Substitutions in a minibinder for a Leptospira GIY-YIG protein

The target sequence, from a GIY-YIG domain-containing protein of Leptospira wolffii, is: MASNYNGEEIPAFSEIIDSAKTNINKVKIGEYGFFQFYKENGKEYSLYLSNLNPSVKLDHESKKDFKGLYILSDEGVVQYVGISKNVLLRIKQHFVSNSHYSASLVYLMALKEHEDSERAKGKNEKYKYKDLRKDLPNFDDFRKIQQEVMRDRWRISFIPEEKSFHLHVLETYAACELKAKWNSFQTH

The starting design, a 66-residue minibinder, is: MERFISDENFKKLLNILKEAVERGFSKDFVLYLLRKLAGHFIDSDEDIDEVIKFFEKLYDKLRKNR

The site on the target is largely nonpolar. It brings together Tyr5 and Ile10 in strands, Phe13, Ser14 and Ile17 in a helix, a second helical stretch from Phe165 to Cys176, and a loop carrying Asn183 to Phe185. The binder meets it mainly with its first two helices. Structures and effects on binding alike come from a computer model's assessment of the interface, not from measurement. Each trial modifies the best design so far, called the incumbent, and is compared with it.

Trial 1 makes the substitution Y32T in the binder's second helix, where Tyr32 rests against target Thr172 and Phe185. Computed binding stays about level. Threonine keeps both contacts and hydrogen-bonds to the Phe185 backbone, while binder Lys36 gains a salt bridge to target Glu171. These gains may offset the loss of the ring. The starting design remains the incumbent.

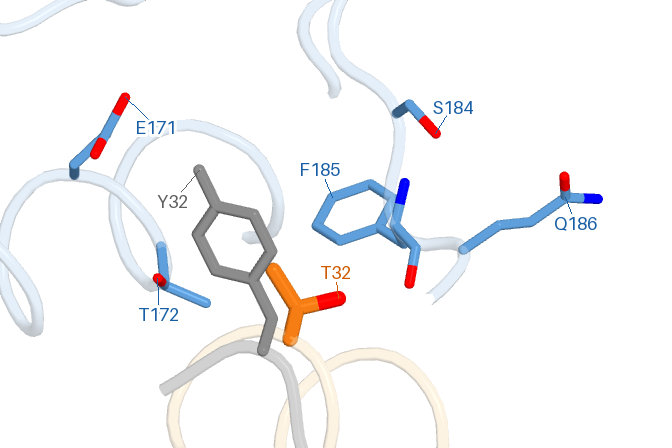
Y32T near target Glu171, Thr172 and Phe185, with the old side chain in gray, the new one in orange and target residues in blue. In every panel, a dashed line is a polar contact in that particular model; the discussion ignores those that don't recur across predictions.

Trial 2 tests I16T in the first helix, replacing an isoleucine that touches target Phe13. Computed binding goes up, and the substitution is kept. Thr16 still touches Phe13 and adds a hydrogen bond to the backbone of target Pro11. Its hydroxyl plausibly accounts for the gain, though other contacts change too, including the loss of a salt bridge from binder Arg23 to target Asp18.

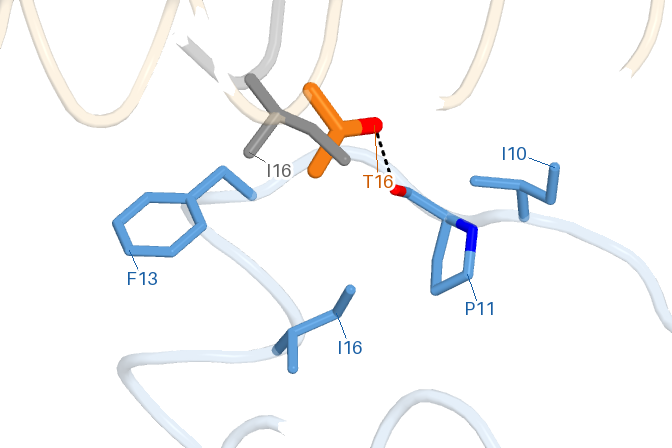
The binder's I16T beside target Ile10, Pro11 and Phe13.

In trial 3, L31F replaces a second-helix leucine lying against target Thr187. Computed binding goes down, so leucine stays. The model cannot place this variant with confidence, leaving no reliable contacts to explain the drop.

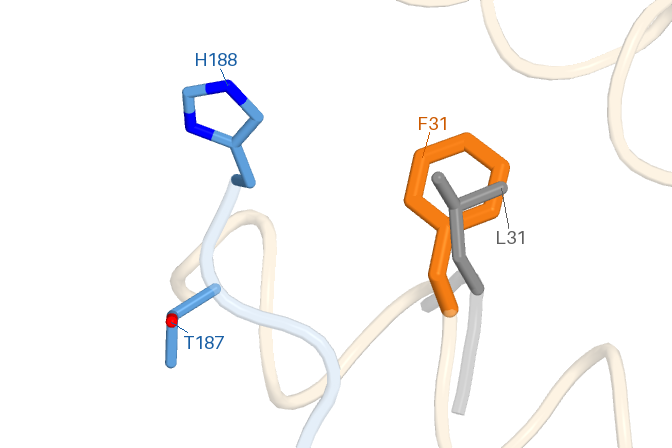
L31F with target Thr187 and His188.

Trial 4 combines K12L and R23M in the first helix. Lys12 contacts target Ile10, and Arg23 contacts target Phe13 and Ser14. The pair raises computed binding and is carried forward. The binder shifts on the site, and its Thr16 loses the backbone hydrogen bond. Leu12 now reaches target Tyr5, Ile10 and Phe165, while Met23 adds target Ile17 to arginine's contacts. Nonpolar side chains probably suit these patches better than charged ones, but neither substitution can be credited separately.

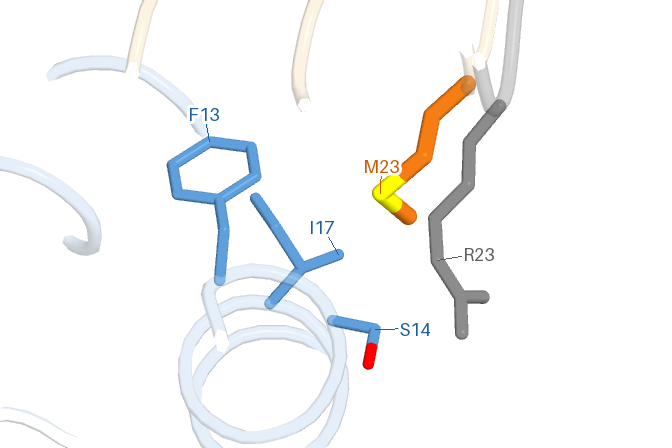
R23M beside target Phe13, Ser14 and Ile17.

Trial 5, K61E, reverses a charge in the third helix, where Lys61 has no lasting contact with the target. Computed binding hardly moves, and the incumbent stands. Glu61 also finds no partner, probably because it lies too far from the site.

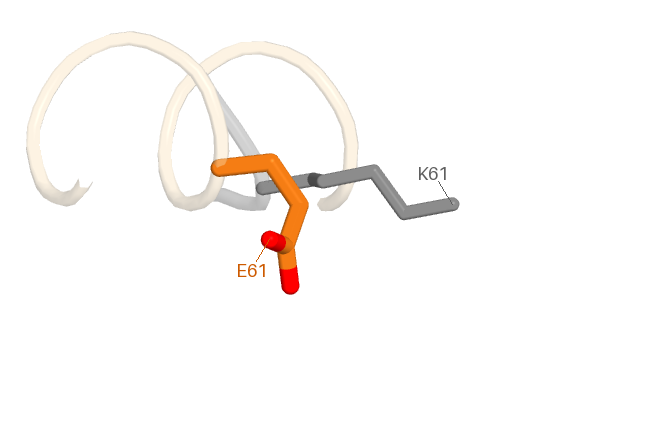
K61E, with no target residue near enough to show.

Trial 6 introduces A20V in the first helix, where Ala20 sits against target Phe13. Computed binding falls, and alanine is retained. Valine still touches the ring, but binder Phe25 loses its own contact with it, and binder Leu12 parts from target Phe165. The extra bulk may hold neighboring side chains off the target.

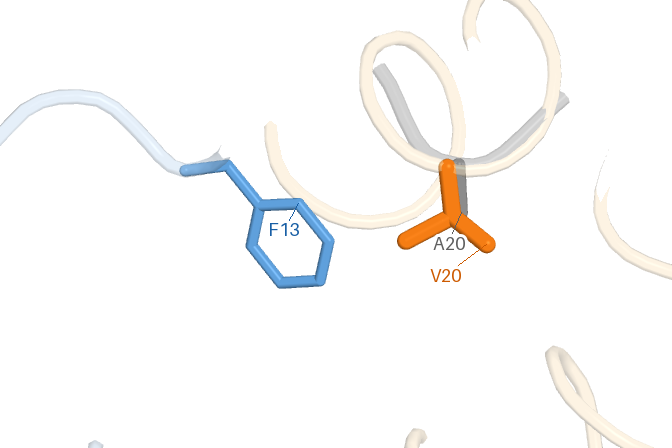
A20V against target Phe13.

Trial 7 makes L37Q in the second helix, at a leucine that contacts target Phe165 and His168. Computed binding goes down sharply, and the variant is dropped. Its position on the target is uncertain. A likely cause is that the polar amide gives up water without finding good partners in a spot lined with rings.

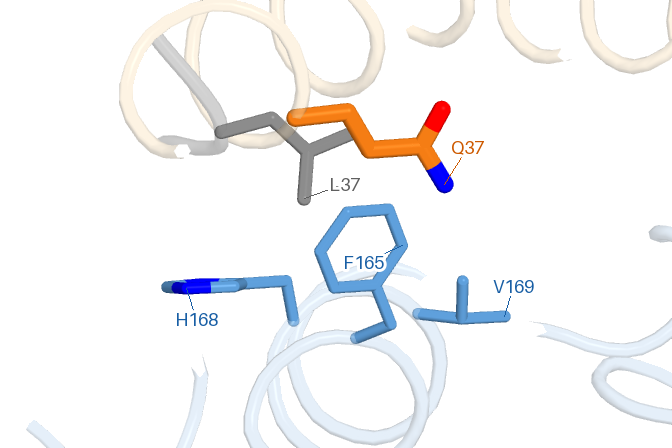
L37Q with target Phe165, His168 and Val169.

Trial 8 tests E19Q in the first helix, where the incumbent's Glu19 leans on target Phe13. Computed binding rises, making this the new incumbent. Gln19 keeps the contact and hydrogen-bonds to the Phe13 backbone. An amide can donate hydrogen bonds as well as accept them, and costs less to bury than a carboxylate; either property could help.

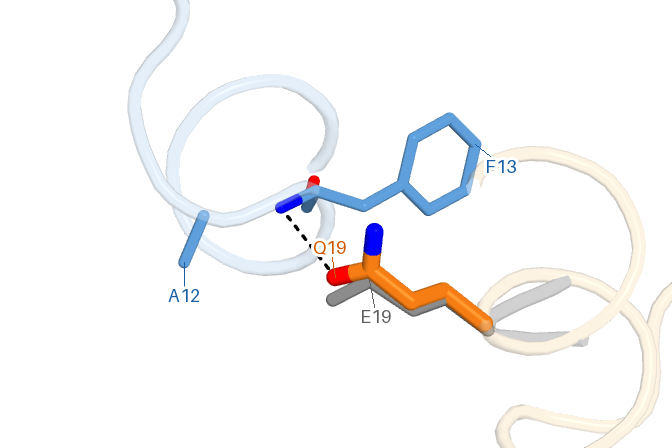
E19Q next to target Ala12 and Phe13.

In trial 9, M23V replaces the methionine that spans target Phe13, Ser14 and Ile17. The result is a large fall in computed binding, so Met23 stays. No dependable bound arrangement emerges. Since both arginine and methionine are accommodated here, the short, branched valine may lack the necessary reach.

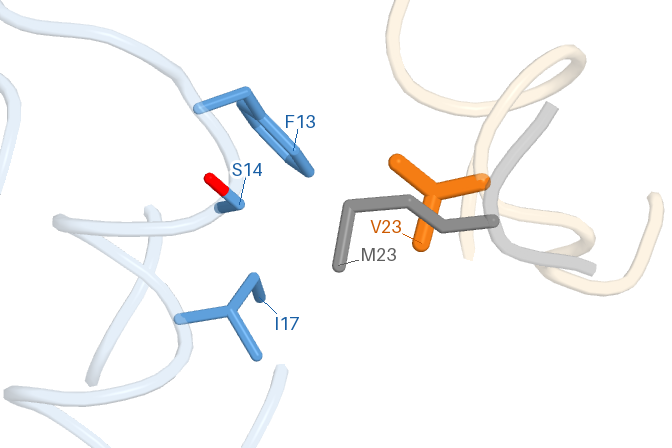
M23V with target Phe13, Ser14 and Ile17.

Trial 10 joins E8S and L12I in the first helix with E56N in the third. Glu8 grazes target Asn4, Leu12 contacts target Tyr5, Ile10 and Phe165, and Glu56 has no regular partner. Computed binding is about the same, and none of the three is kept. Ile12 trades target Phe165 for Ser3, while Ser8 and Asn56 make no lasting contacts. Gains and losses elsewhere may cancel: binder Asn9 picks up target Tyr5 and Asn6, for example, but binder Met23 loses target Ile17.

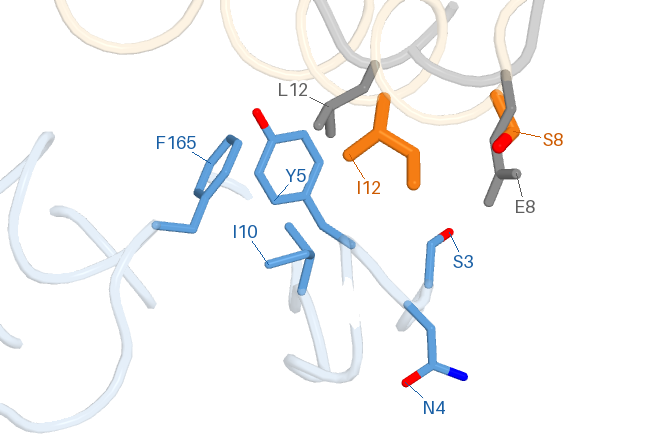
L12I and E8S with target Ser3, Asn4, Tyr5, Ile10 and Phe165.

Trial 11, E56W, alters the same unengaged third-helix glutamate. Computed binding holds steady, and the incumbent is unchanged. Tryptophan only brushes target Thr187, presumably burying too little surface to matter.

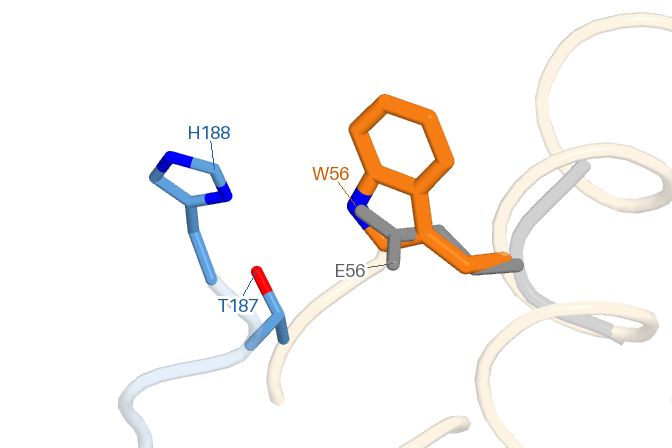
E56W near target Thr187 and His188.

Trial 12 makes H40D in the second helix, where His40 touches and hydrogen-bonds to target Tyr5 and His168. Computed binding goes up, and aspartate is adopted. Asp40 has the same partners, while binder Lys36 loses contact with His168, so the contacts alone do not explain the gain. The carboxylate may be a stronger acceptor for the tyrosine hydroxyl and histidine ring.

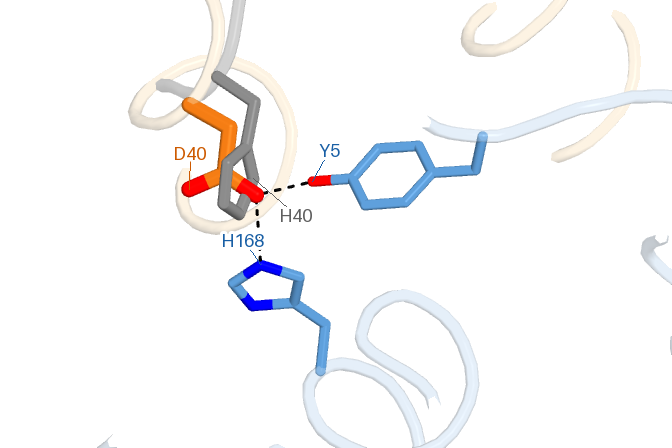
H40D with target Tyr5 and His168.

Trial 13 combines N9E and V21M in the first helix with L31F in the second. In the incumbent, none of these positions consistently touches the target. Computed binding increases, and all three substitutions are carried forward. The new side chains make no lasting contact either, but binder Tyr32 gains a hydrogen bond to target Glu171. The effect may be indirect and cannot be assigned to any one substitution. L31F alone lowers computed binding in trial 3, so either its setting now differs enough or its companions outweigh it.

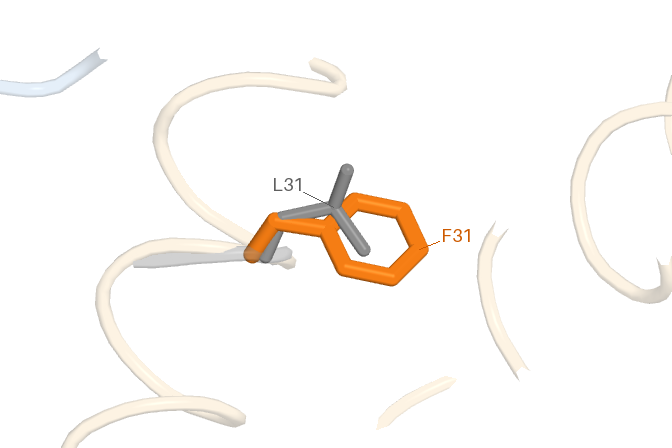
L31F, with no target residue within drawing distance.

Trial 14 brings Y32T together with I52M and E56K in the third helix. Tyr32 now hydrogen-bonds to target Glu171 and Asn183 and also lies against Thr172, Ser184 and Phe185, whereas binder Ile52 and Glu56 have no regular partners. Computed binding goes down, and the set is discarded. Thr32 keeps target Thr172 and Phe185 and bonds to the Gln186 backbone, but loses tyrosine's other contacts. Met52 stays off the interface, and Lys56 skims target Gln186 and Thr187. Tyrosine is more engaged than in trial 1, which may make it costlier to remove, although the other substitutions could contribute.

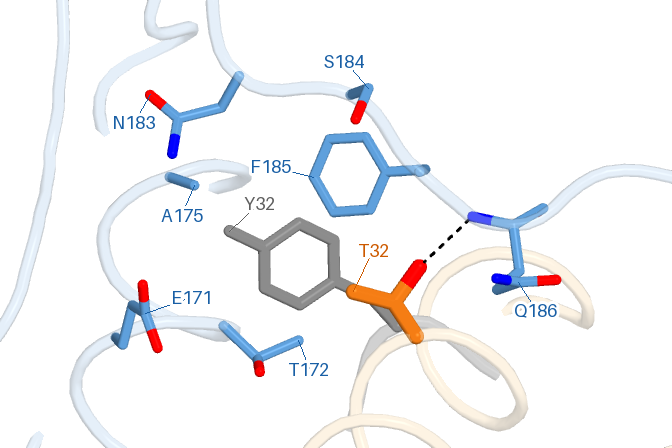
Y32T among target Glu171, Thr172, Asn183, Phe185 and Gln186.

Trial 15 tests L33S in the second helix, where Leu33 nestles among target Phe13, His168, Val169 and Thr172. Computed binding drops steeply, and leucine is retained. The model gives no trustworthy placement for the variant. A small polar serine would probably leave a gap where leucine bridges the target's two helical stretches.

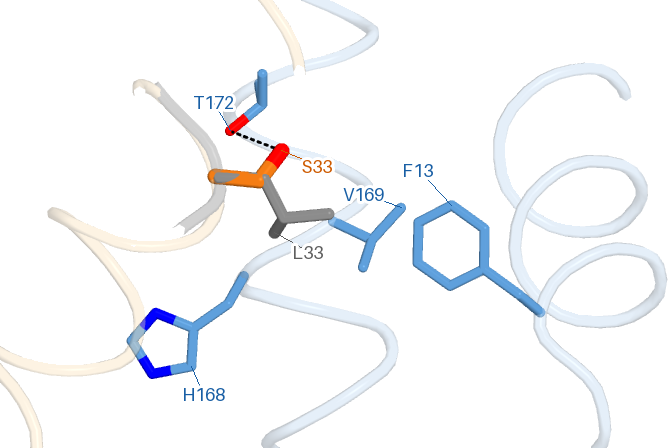
L33S with target Phe13, His168, Val169 and Thr172.

The best design overall carries N9E, K12L, I16T, E19Q, V21M, R23M, L31F and H40D. Its computed binding is far above that of the start, and its interface is predicted with confidence. Its sequence is: MERFISDEEFKLLLNTLKQAMEMGFSKDFVFYLLRKLAGDFIDSDEDIDEVIKFFEKLYDKLRKNR

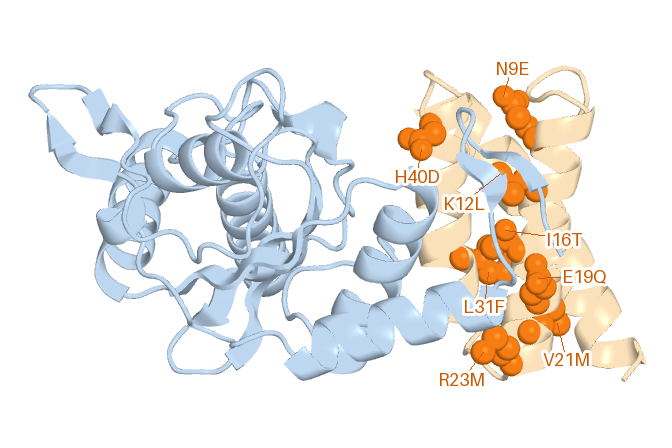
The final complex, with the target in pale blue, the binder in pale orange and side chains that differ from the start as orange spheres.

Against this target, the predictions favor a closely fitted nonpolar core. Binder Leu33 bridges target Phe13 and the helix around Val169, while binder Leu37 covers target Tyr5, Phe165 and His168. Around target Phe13 and Ile17, the binder does best with a small residue at 20 and a long one such as methionine at 23, beside its Phe25. Leucine at 12, introduced together with that methionine, extends the nonpolar contact to target Tyr5 and Phe165.

Around this core, the predictions favor polar groups with specific partners: glutamine at 19 for the target's Phe13 backbone, aspartate at 40 for its Tyr5 and His168, and probably tyrosine at 32 for its Glu171 and Asn183. They argue against polar residues at 33 or 37, added bulk at 20 and a short branched side chain at 23. Single substitutions at 56 and 61, in the binder's third helix, make little computed difference.